User: The target is holo-[acyl-carrier-protein] synthase from Chlorobiaceae.

Target sequence: MVNHCDIGVDIVDIRRIRKSFEKYGDSFLRRVLTEKEISYCKGKKDMMPSVAARFAAKEAISKAVGSGISGGFSWRSVEIDNDEHGKPFMRVLDRSLGIQDSSISLSLSHDGDYAVAFVQIEC

Starting minibinder: MSRLERLFEAFAEEIRRIAGEDAERKLAMLENVRREIDSPEDADMDFEIFGGRSEEYAEAAERLRREFLGQ

Co-folded model of the target and the binder:
């Protein structure tokens, strides 16, 4: 058996995320984000880039695990948090996924109208 | 089959048409998130979430919303 290292990347148009928030308000945030993530994003002057980046991160990890993970993936199966230096990292909330937090590398960025997330699952 | 179940099956078909090689992943994710939904109104928001990057998904969601949820 060979362990599979995988990557996922996702790019999100912040304007579409903003439209979804304008339409659904906090219900949209709660459907995708944990309360901790919401609190972090609401602490920003404009929360939409941070929201979009977290949406992209959840898509990216879903791409890295693919369709073969038996426990299934949902939006709140993972949580993006920040360390003491402000560096984002991913926490696995649904242990049935069989993925360890320590095996996940995360990088987030946004510029202009777009947010991007890169995820790597290490062997 | 309930109205909600028919709605999800119709959206799954749109995902197969639109997503190409990404369809299998998206369908698996849709199946997992649909377990958290118990009303058609909640499904409306999830269709928007899946369409967040694509006008094709947004159009499909709007069409299905009209067909299965009424207004």

Model: All structures and binding outcomes here come from computed models of the complex, not from measurements.

User: Does p.Asp46Val, in the binder's third helix, render it less effective at binding the target?

Model: No, it is predicted to be more effective, and this design becomes the running best. Asp46 forms a salt bridge with target Arg31, whereas valine finds no steady partner, and binder Gly52 also loses its backbone hydrogen bond to target Arg16. These losses don't explain the gain, though stripping water from aspartate may cost more than its bridge repays.

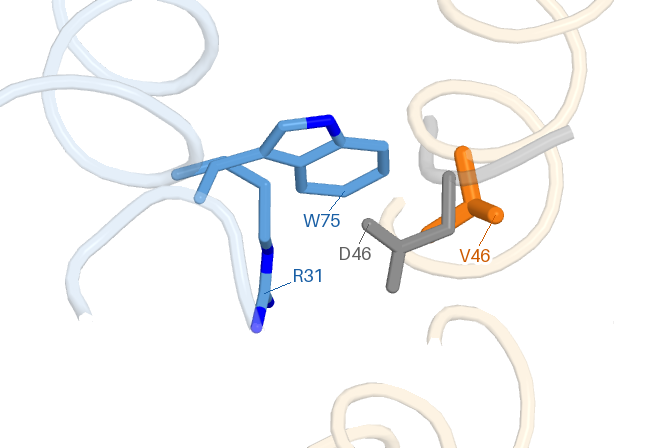
The p.Asp46Val site, with the old side chain in gray, the new one in orange, and target Arg31 and Trp75 in blue. Only one of the repeated predictions is pictured each time, with dashes for its possible hydrogen bonds; the text follows the consensus of the predictions, so the two can differ.

User: I'm tempted to drop p.Met29Arg/p.Asp44Ile from the panel. Would that mean missing a better binder?

Model: No, predicted binding is about the same, so the running best stays. In the second helix, Met29 lies against target Phe73 and Trp75. Arginine gives up Trp75 but bonds to target Glu59 and Ser62, while binder Arg25 loses its own bridge to Glu59, suggesting an exchange with little net gain. In the third helix, Ile44 only grazes target Tyr24, to which aspartate hydrogen-bonds.

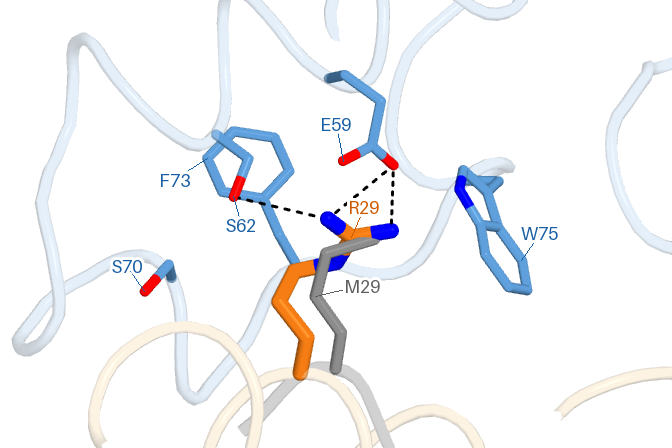
The p.Met29Arg site with target Glu59, Ser62, Phe73 and Trp75.

User: Does p.Gly52Asp give this binder better affinity than the running best has?

Model: No, modelled affinity is about equal, and glycine stays. This loop position goes from brushing target Arg16 to making a backbone hydrogen bond with it. Binder Lys26, however, loses its salt bridge to target Glu59, which may offset the gain.

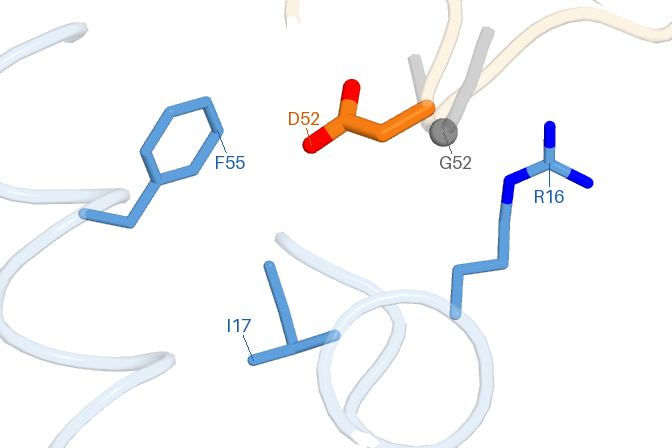
The p.Gly52Asp site with target Arg16, Ile17 and Phe55.

User: Predict the direction in which p.Arg53Lys shifts affinity.

Model: Neither direction; predicted affinity is essentially unchanged, and the mutation is left out. Lysine preserves this loop residue's positive charge, its salt bridge to target Asp10 and its contacts with target Phe55 and Glu59. It avoids arginine's close approach to the like-charged target Lys63, with no evident benefit.

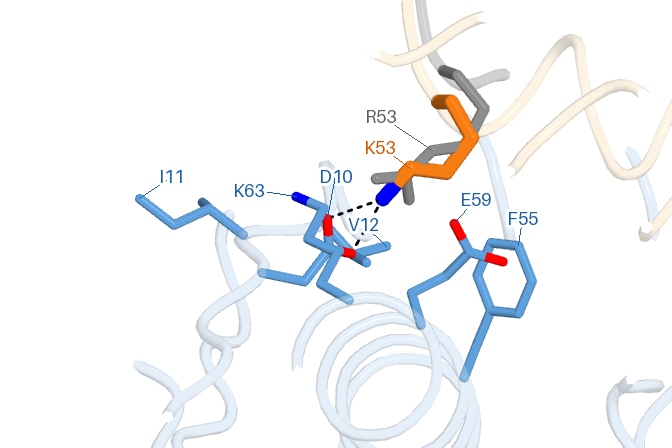
The p.Arg53Lys site with target Asp10, Phe55, Glu59 and Lys63.

User: Does p.Asn32Phe/p.Met45Tyr make the binder less effective?

Model: Yes, far less effective in the prediction, so neither is kept. In the running best, Asn32 of the second helix hydrogen-bonds to the backbone of target Phe73, and Met45 of the third rests against target Tyr24 and Ser27. The new design cannot be placed reliably on the target. The aromatic rings may be too bulky, but neither can be blamed individually.

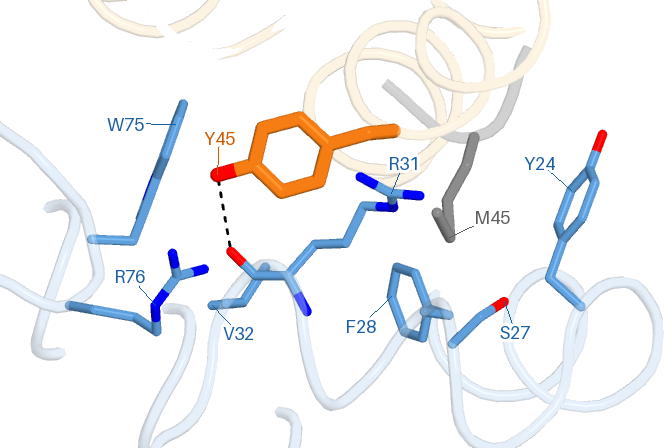
The p.Met45Tyr site with target Tyr24, Ser27, Phe28 and Arg31.

User: Would dropping p.Met45Asn mean missing a better binder?

Model: No, it is expected to bind about the same, and methionine stays. Asparagine loses the contact with target Tyr24 but adds a hydrogen bond to target Ser27, so a polar interaction may compensate for lost nonpolar surface.

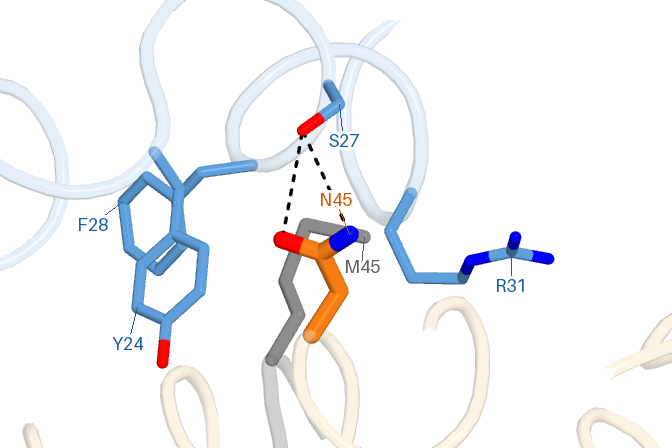
The p.Met45Asn site with target Tyr24, Ser27, Phe28 and Arg31.

User: Does p.Glu24Tyr/p.Glu36Tyr give better affinity than the running best has?

Model: No, predicted affinity is far poorer, and both glutamates stay. In the binder's second helix, Glu24 hydrogen-bonds to target Ser67 and Glu36 pairs with target Arg31. Neutral tyrosine cannot replace that charge pair, which may matter, but the mutations come together and yield no trustworthy binding arrangement to inspect.

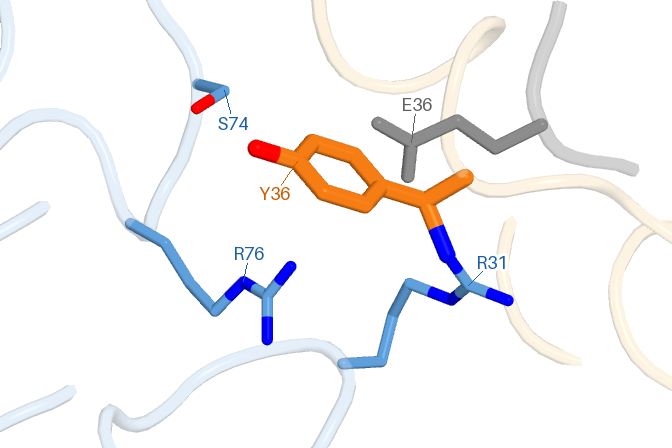
The p.Glu36Tyr site with target Arg31, Ser74 and Arg76.

User: Which way does p.Arg53Leu shift affinity?

Model: Neither way by prediction, so the running best holds. Leucine still touches target Glu59 but loses the bridge to target Asp10 and the contact with Phe55. Removing a positive charge near target Lys63 may balance those losses.

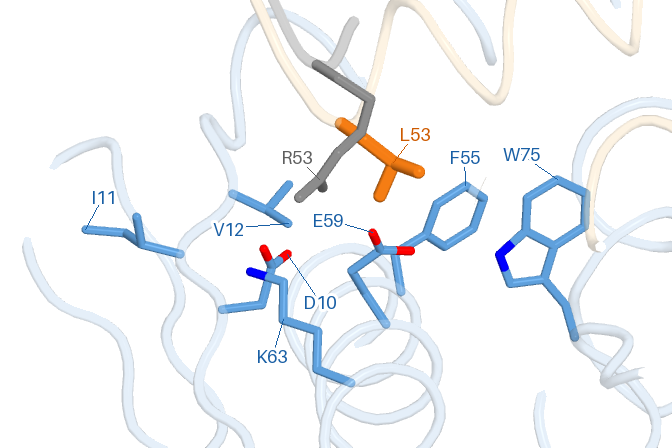
The p.Arg53Leu site with target Asp10, Phe55, Glu59 and Lys63.

User: Does p.Arg53Val render the binder less effective?

Model: No, it is modelled as about equally effective and is not carried forward. Of arginine's partners, valine retains only target Phe55. With lysine, leucine and valine all comparable to arginine, the bridge to target Asp10 appears to add little.

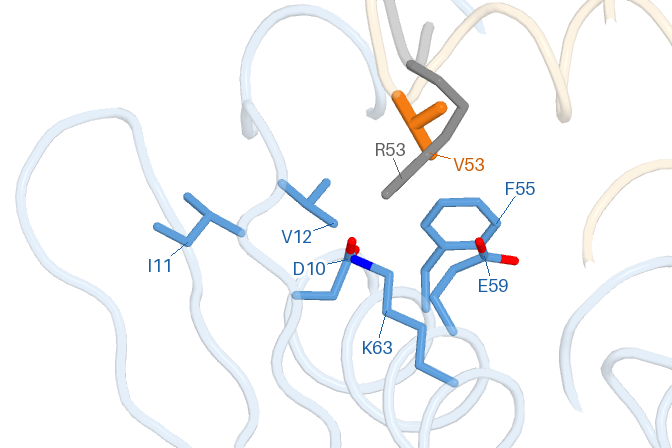
The p.Arg53Val site with target Asp10, Phe55, Glu59 and Lys63.

User: I'm tempted to drop p.Arg25Met. Would I miss a better binder?

Model: No, drop it; predicted binding declines. From the second helix, Arg25 forms a salt bridge with target Glu59 and a hydrogen bond with target Ser62, despite the nearby positive charge of target Lys63. With methionine, the binder's placement is uncertain. A long, flexible side chain apparently isn't enough without arginine's charged, hydrogen-bonding tip.

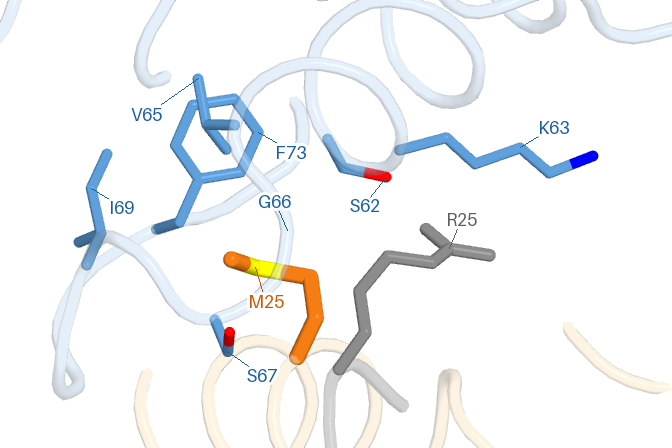
The p.Arg25Met site with target Ser62, Lys63, Ser67 and Phe73.

User: Does p.Phe50Ile give better affinity than the running best has?

Model: Yes, computed affinity is better, and Ile50 joins Val46 in the running best. Both old and new side chains reach from the third helix to target Trp75. Elsewhere, binder Met45 and Val46 gain contact with target Arg31 and binder Glu48 hydrogen-bonds to target Tyr24, although some contacts go, including binder Lys26's bridge to target Glu59. The smaller hydrophobic residue may let the helix settle more snugly.

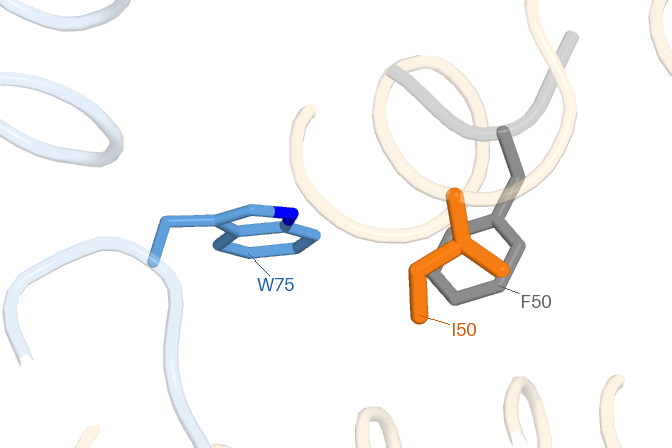
The p.Phe50Ile site with target Trp75.

User: Predict the direction in which p.Arg53Gly/p.Ala58Glu shifts affinity.

Model: Upward; affinity is expected to rise, and both enter the running best. Gly53 gives up arginine's bonds to target Asp10 and the Ile11 backbone, and merely skims target Arg16 and Ser20. In the fourth helix, where Ala58 has no steady partner, glutamate bridges to target Lys19 and Lys23. That charge match is a plausible cause, but glycine's flexibility could also contribute.

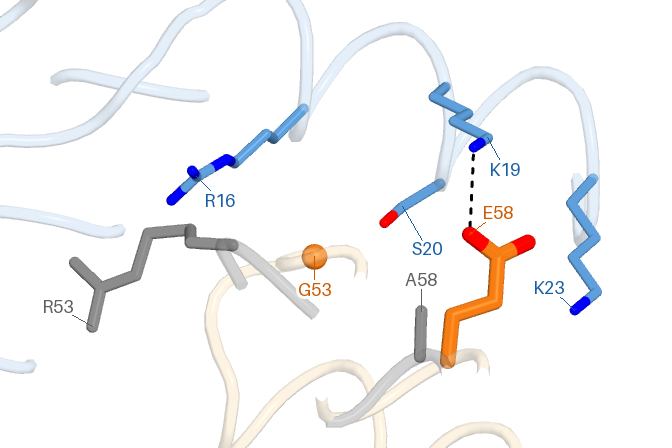
The p.Arg53Gly/p.Ala58Glu sites, with the old binder laid onto the new pose beside target Arg16, Lys19, Ser20 and Lys23.

User: Does p.Glu24Pro make the binder less effective?

Model: No, it is predicted to be about as effective, and glutamate stays. Either residue now makes only glancing contact with target Ser67. Proline often disrupts helices, but may be tolerated this early in the second helix.

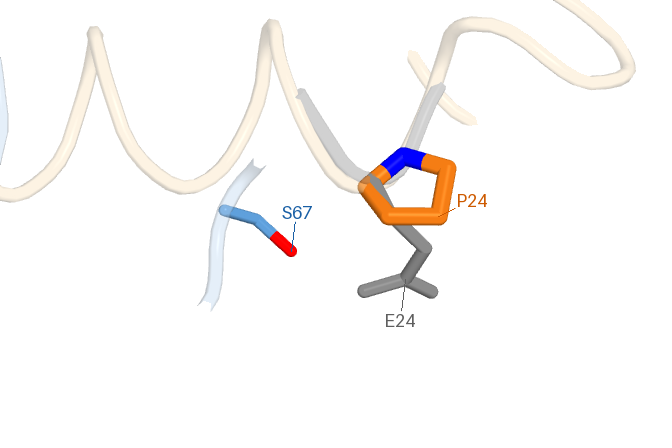
The p.Glu24Pro site with target Ser67.

User: Would leaving p.Arg25Ile/p.Glu36Lys off the panel cost me a better binder?

Model: No, leave it off; modelled binding declines sharply. Ile25 touches target Lys63 but loses arginine's bonds to target Glu59 and Ser62. Lys36 replaces a salt bridge to target Arg31 with a faint contact between positive residues. Both lost charge pairs may contribute, in unknown shares.

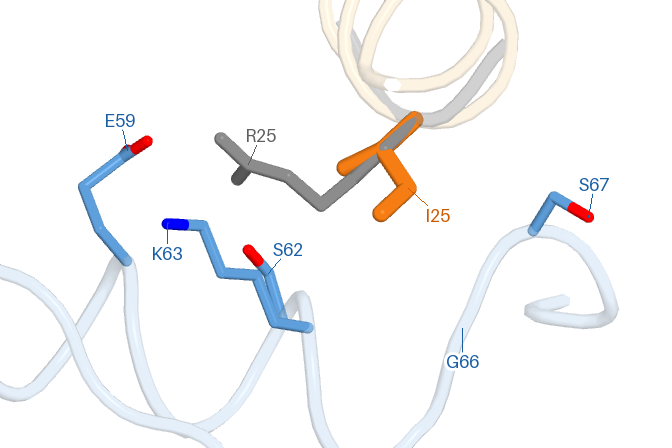
The p.Arg25Ile site with target Glu59, Ser62 and Lys63.

User: Does p.Glu48Tyr/p.Gly53Tyr improve on the affinity of the running best?

Model: No, predicted affinity is poorer, and neither is kept. Tyr48 leans on target Ser20 and Tyr24 but lacks glutamate's bridge to target Lys23 and hydrogen bond to Tyr24. Tyr53 makes a backbone hydrogen bond with target Arg16 and spreads across target Ile17, Ser20, Phe28 and Phe55. The added surface may fail to repay the lost polar bonds, or the loop may suffer without glycine.

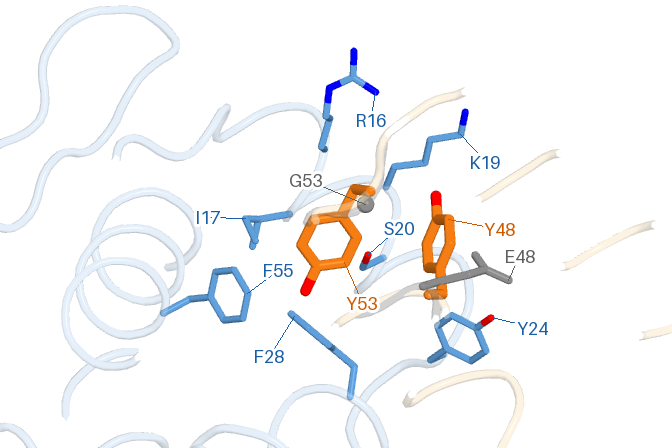
The p.Glu48Tyr/p.Gly53Tyr sites with target Arg16, Ile17, Ser20, Tyr24, Phe28 and Phe55.

User: In which direction does p.Val46Ala/p.Gly52Glu move affinity?

Model: Upward in the prediction, making this design the running best. Ala46 trades valine's contact with target Arg31 for a light touch on target Trp75. Binder Val33 and Ile37 now meet Arg31, and binder Asn32 gains a hydrogen bond to the backbone of target Gly71. Glu52 lies against target Phe55 and Glu59, offering more surface than glycine, albeit near the negative charges of target Asp10 and Glu59. A closer overall fit may outweigh that repulsion, though neither mutation can take sole credit.

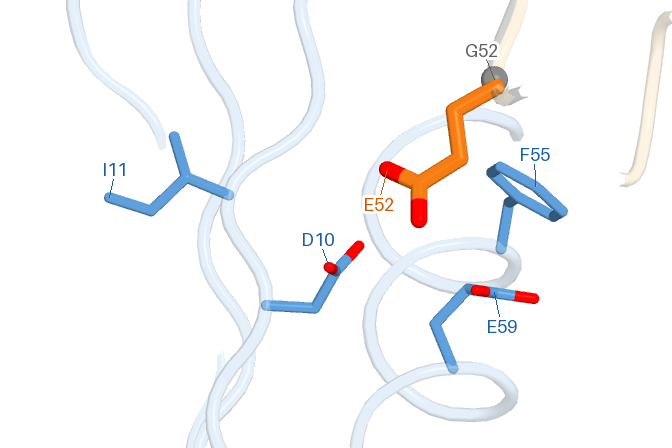
The p.Gly52Glu site with target Asp10, Ile11, Phe55 and Glu59.

User: Does p.Arg25Glu/p.Ala46Ile render the binder less effective?

Model: Yes, it is predicted to be far less effective, so the running best stands. Glu25 loses the bonds to target Glu59 and Ser62, keeping only contact with target Lys63. Ile46 presses on target Arg31 and Trp75, and binder Asp42 gains a bridge to Arg31, but the contacts just gained by binder Asn32, Val33 and Ile37 disappear. Losing Arg25 is a likely cause, given its other replacements, although isoleucine's bulk may contribute.

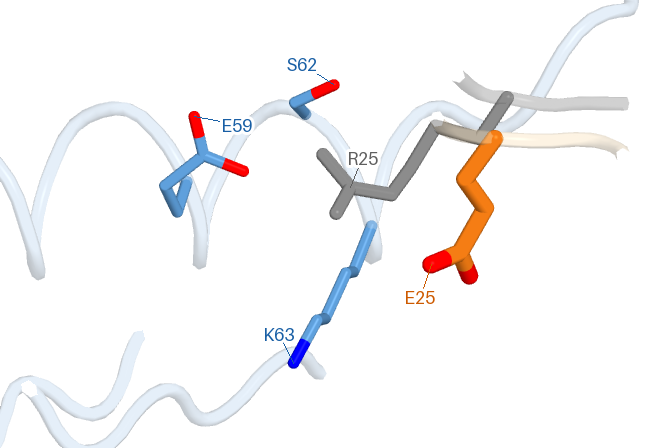
The p.Arg25Glu site with target Glu59, Ser62 and Lys63.

User: Which design is best overall?

Model: The one carrying p.Asp46Ala/p.Phe50Ile/p.Gly52Glu/p.Arg53Gly/p.Ala58Glu. It is predicted to bind far better than the start, and its interface is modelled with confidence.

Its sequence: MSRLERLFEAFAEEIRRIAGEDAERKLAMLENVRREIDSPEDADMAFEIIGEGSEEYEEAAERLRREFLGQ

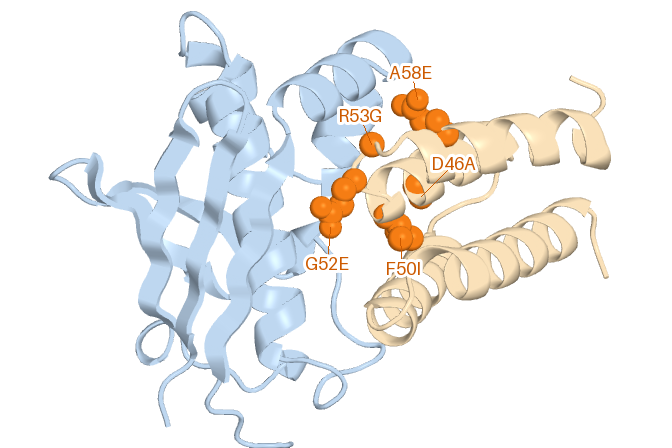
The whole final complex, with the target in pale blue, the binder in pale orange, and side chains that differ from the start as orange spheres.

User: What does this target want from a binder?

Model: The predictions favor a hydrophobic center ringed by matched charges. Binder Met29 and Ile50 cover target Trp75, Met45 meets target Tyr24 and Phe28, and Ile49, never varied, nestles among target Phe28, Val32, Phe55 and Trp75. Among the polar residues, the clearest case is for binder Arg25, facing target Glu59 and Ser62. Binder Glu36, Glu48 and Glu58 pair with target Arg31, Lys23 and Lys19 respectively, and binder Asn32 bonds to the backbone of a target loop, though support for these comes from combined mutations.

The models also prefer a small, uncharged residue at binder position 46 and isoleucine over phenylalanine at 50. The binder's loop is more forgiving, accepting glutamate at 52 and needing no positive charge at 53. The predictions argue against replacing Arg25 and, less directly, against large aromatic residues at binder positions 32, 36, 45 and 48.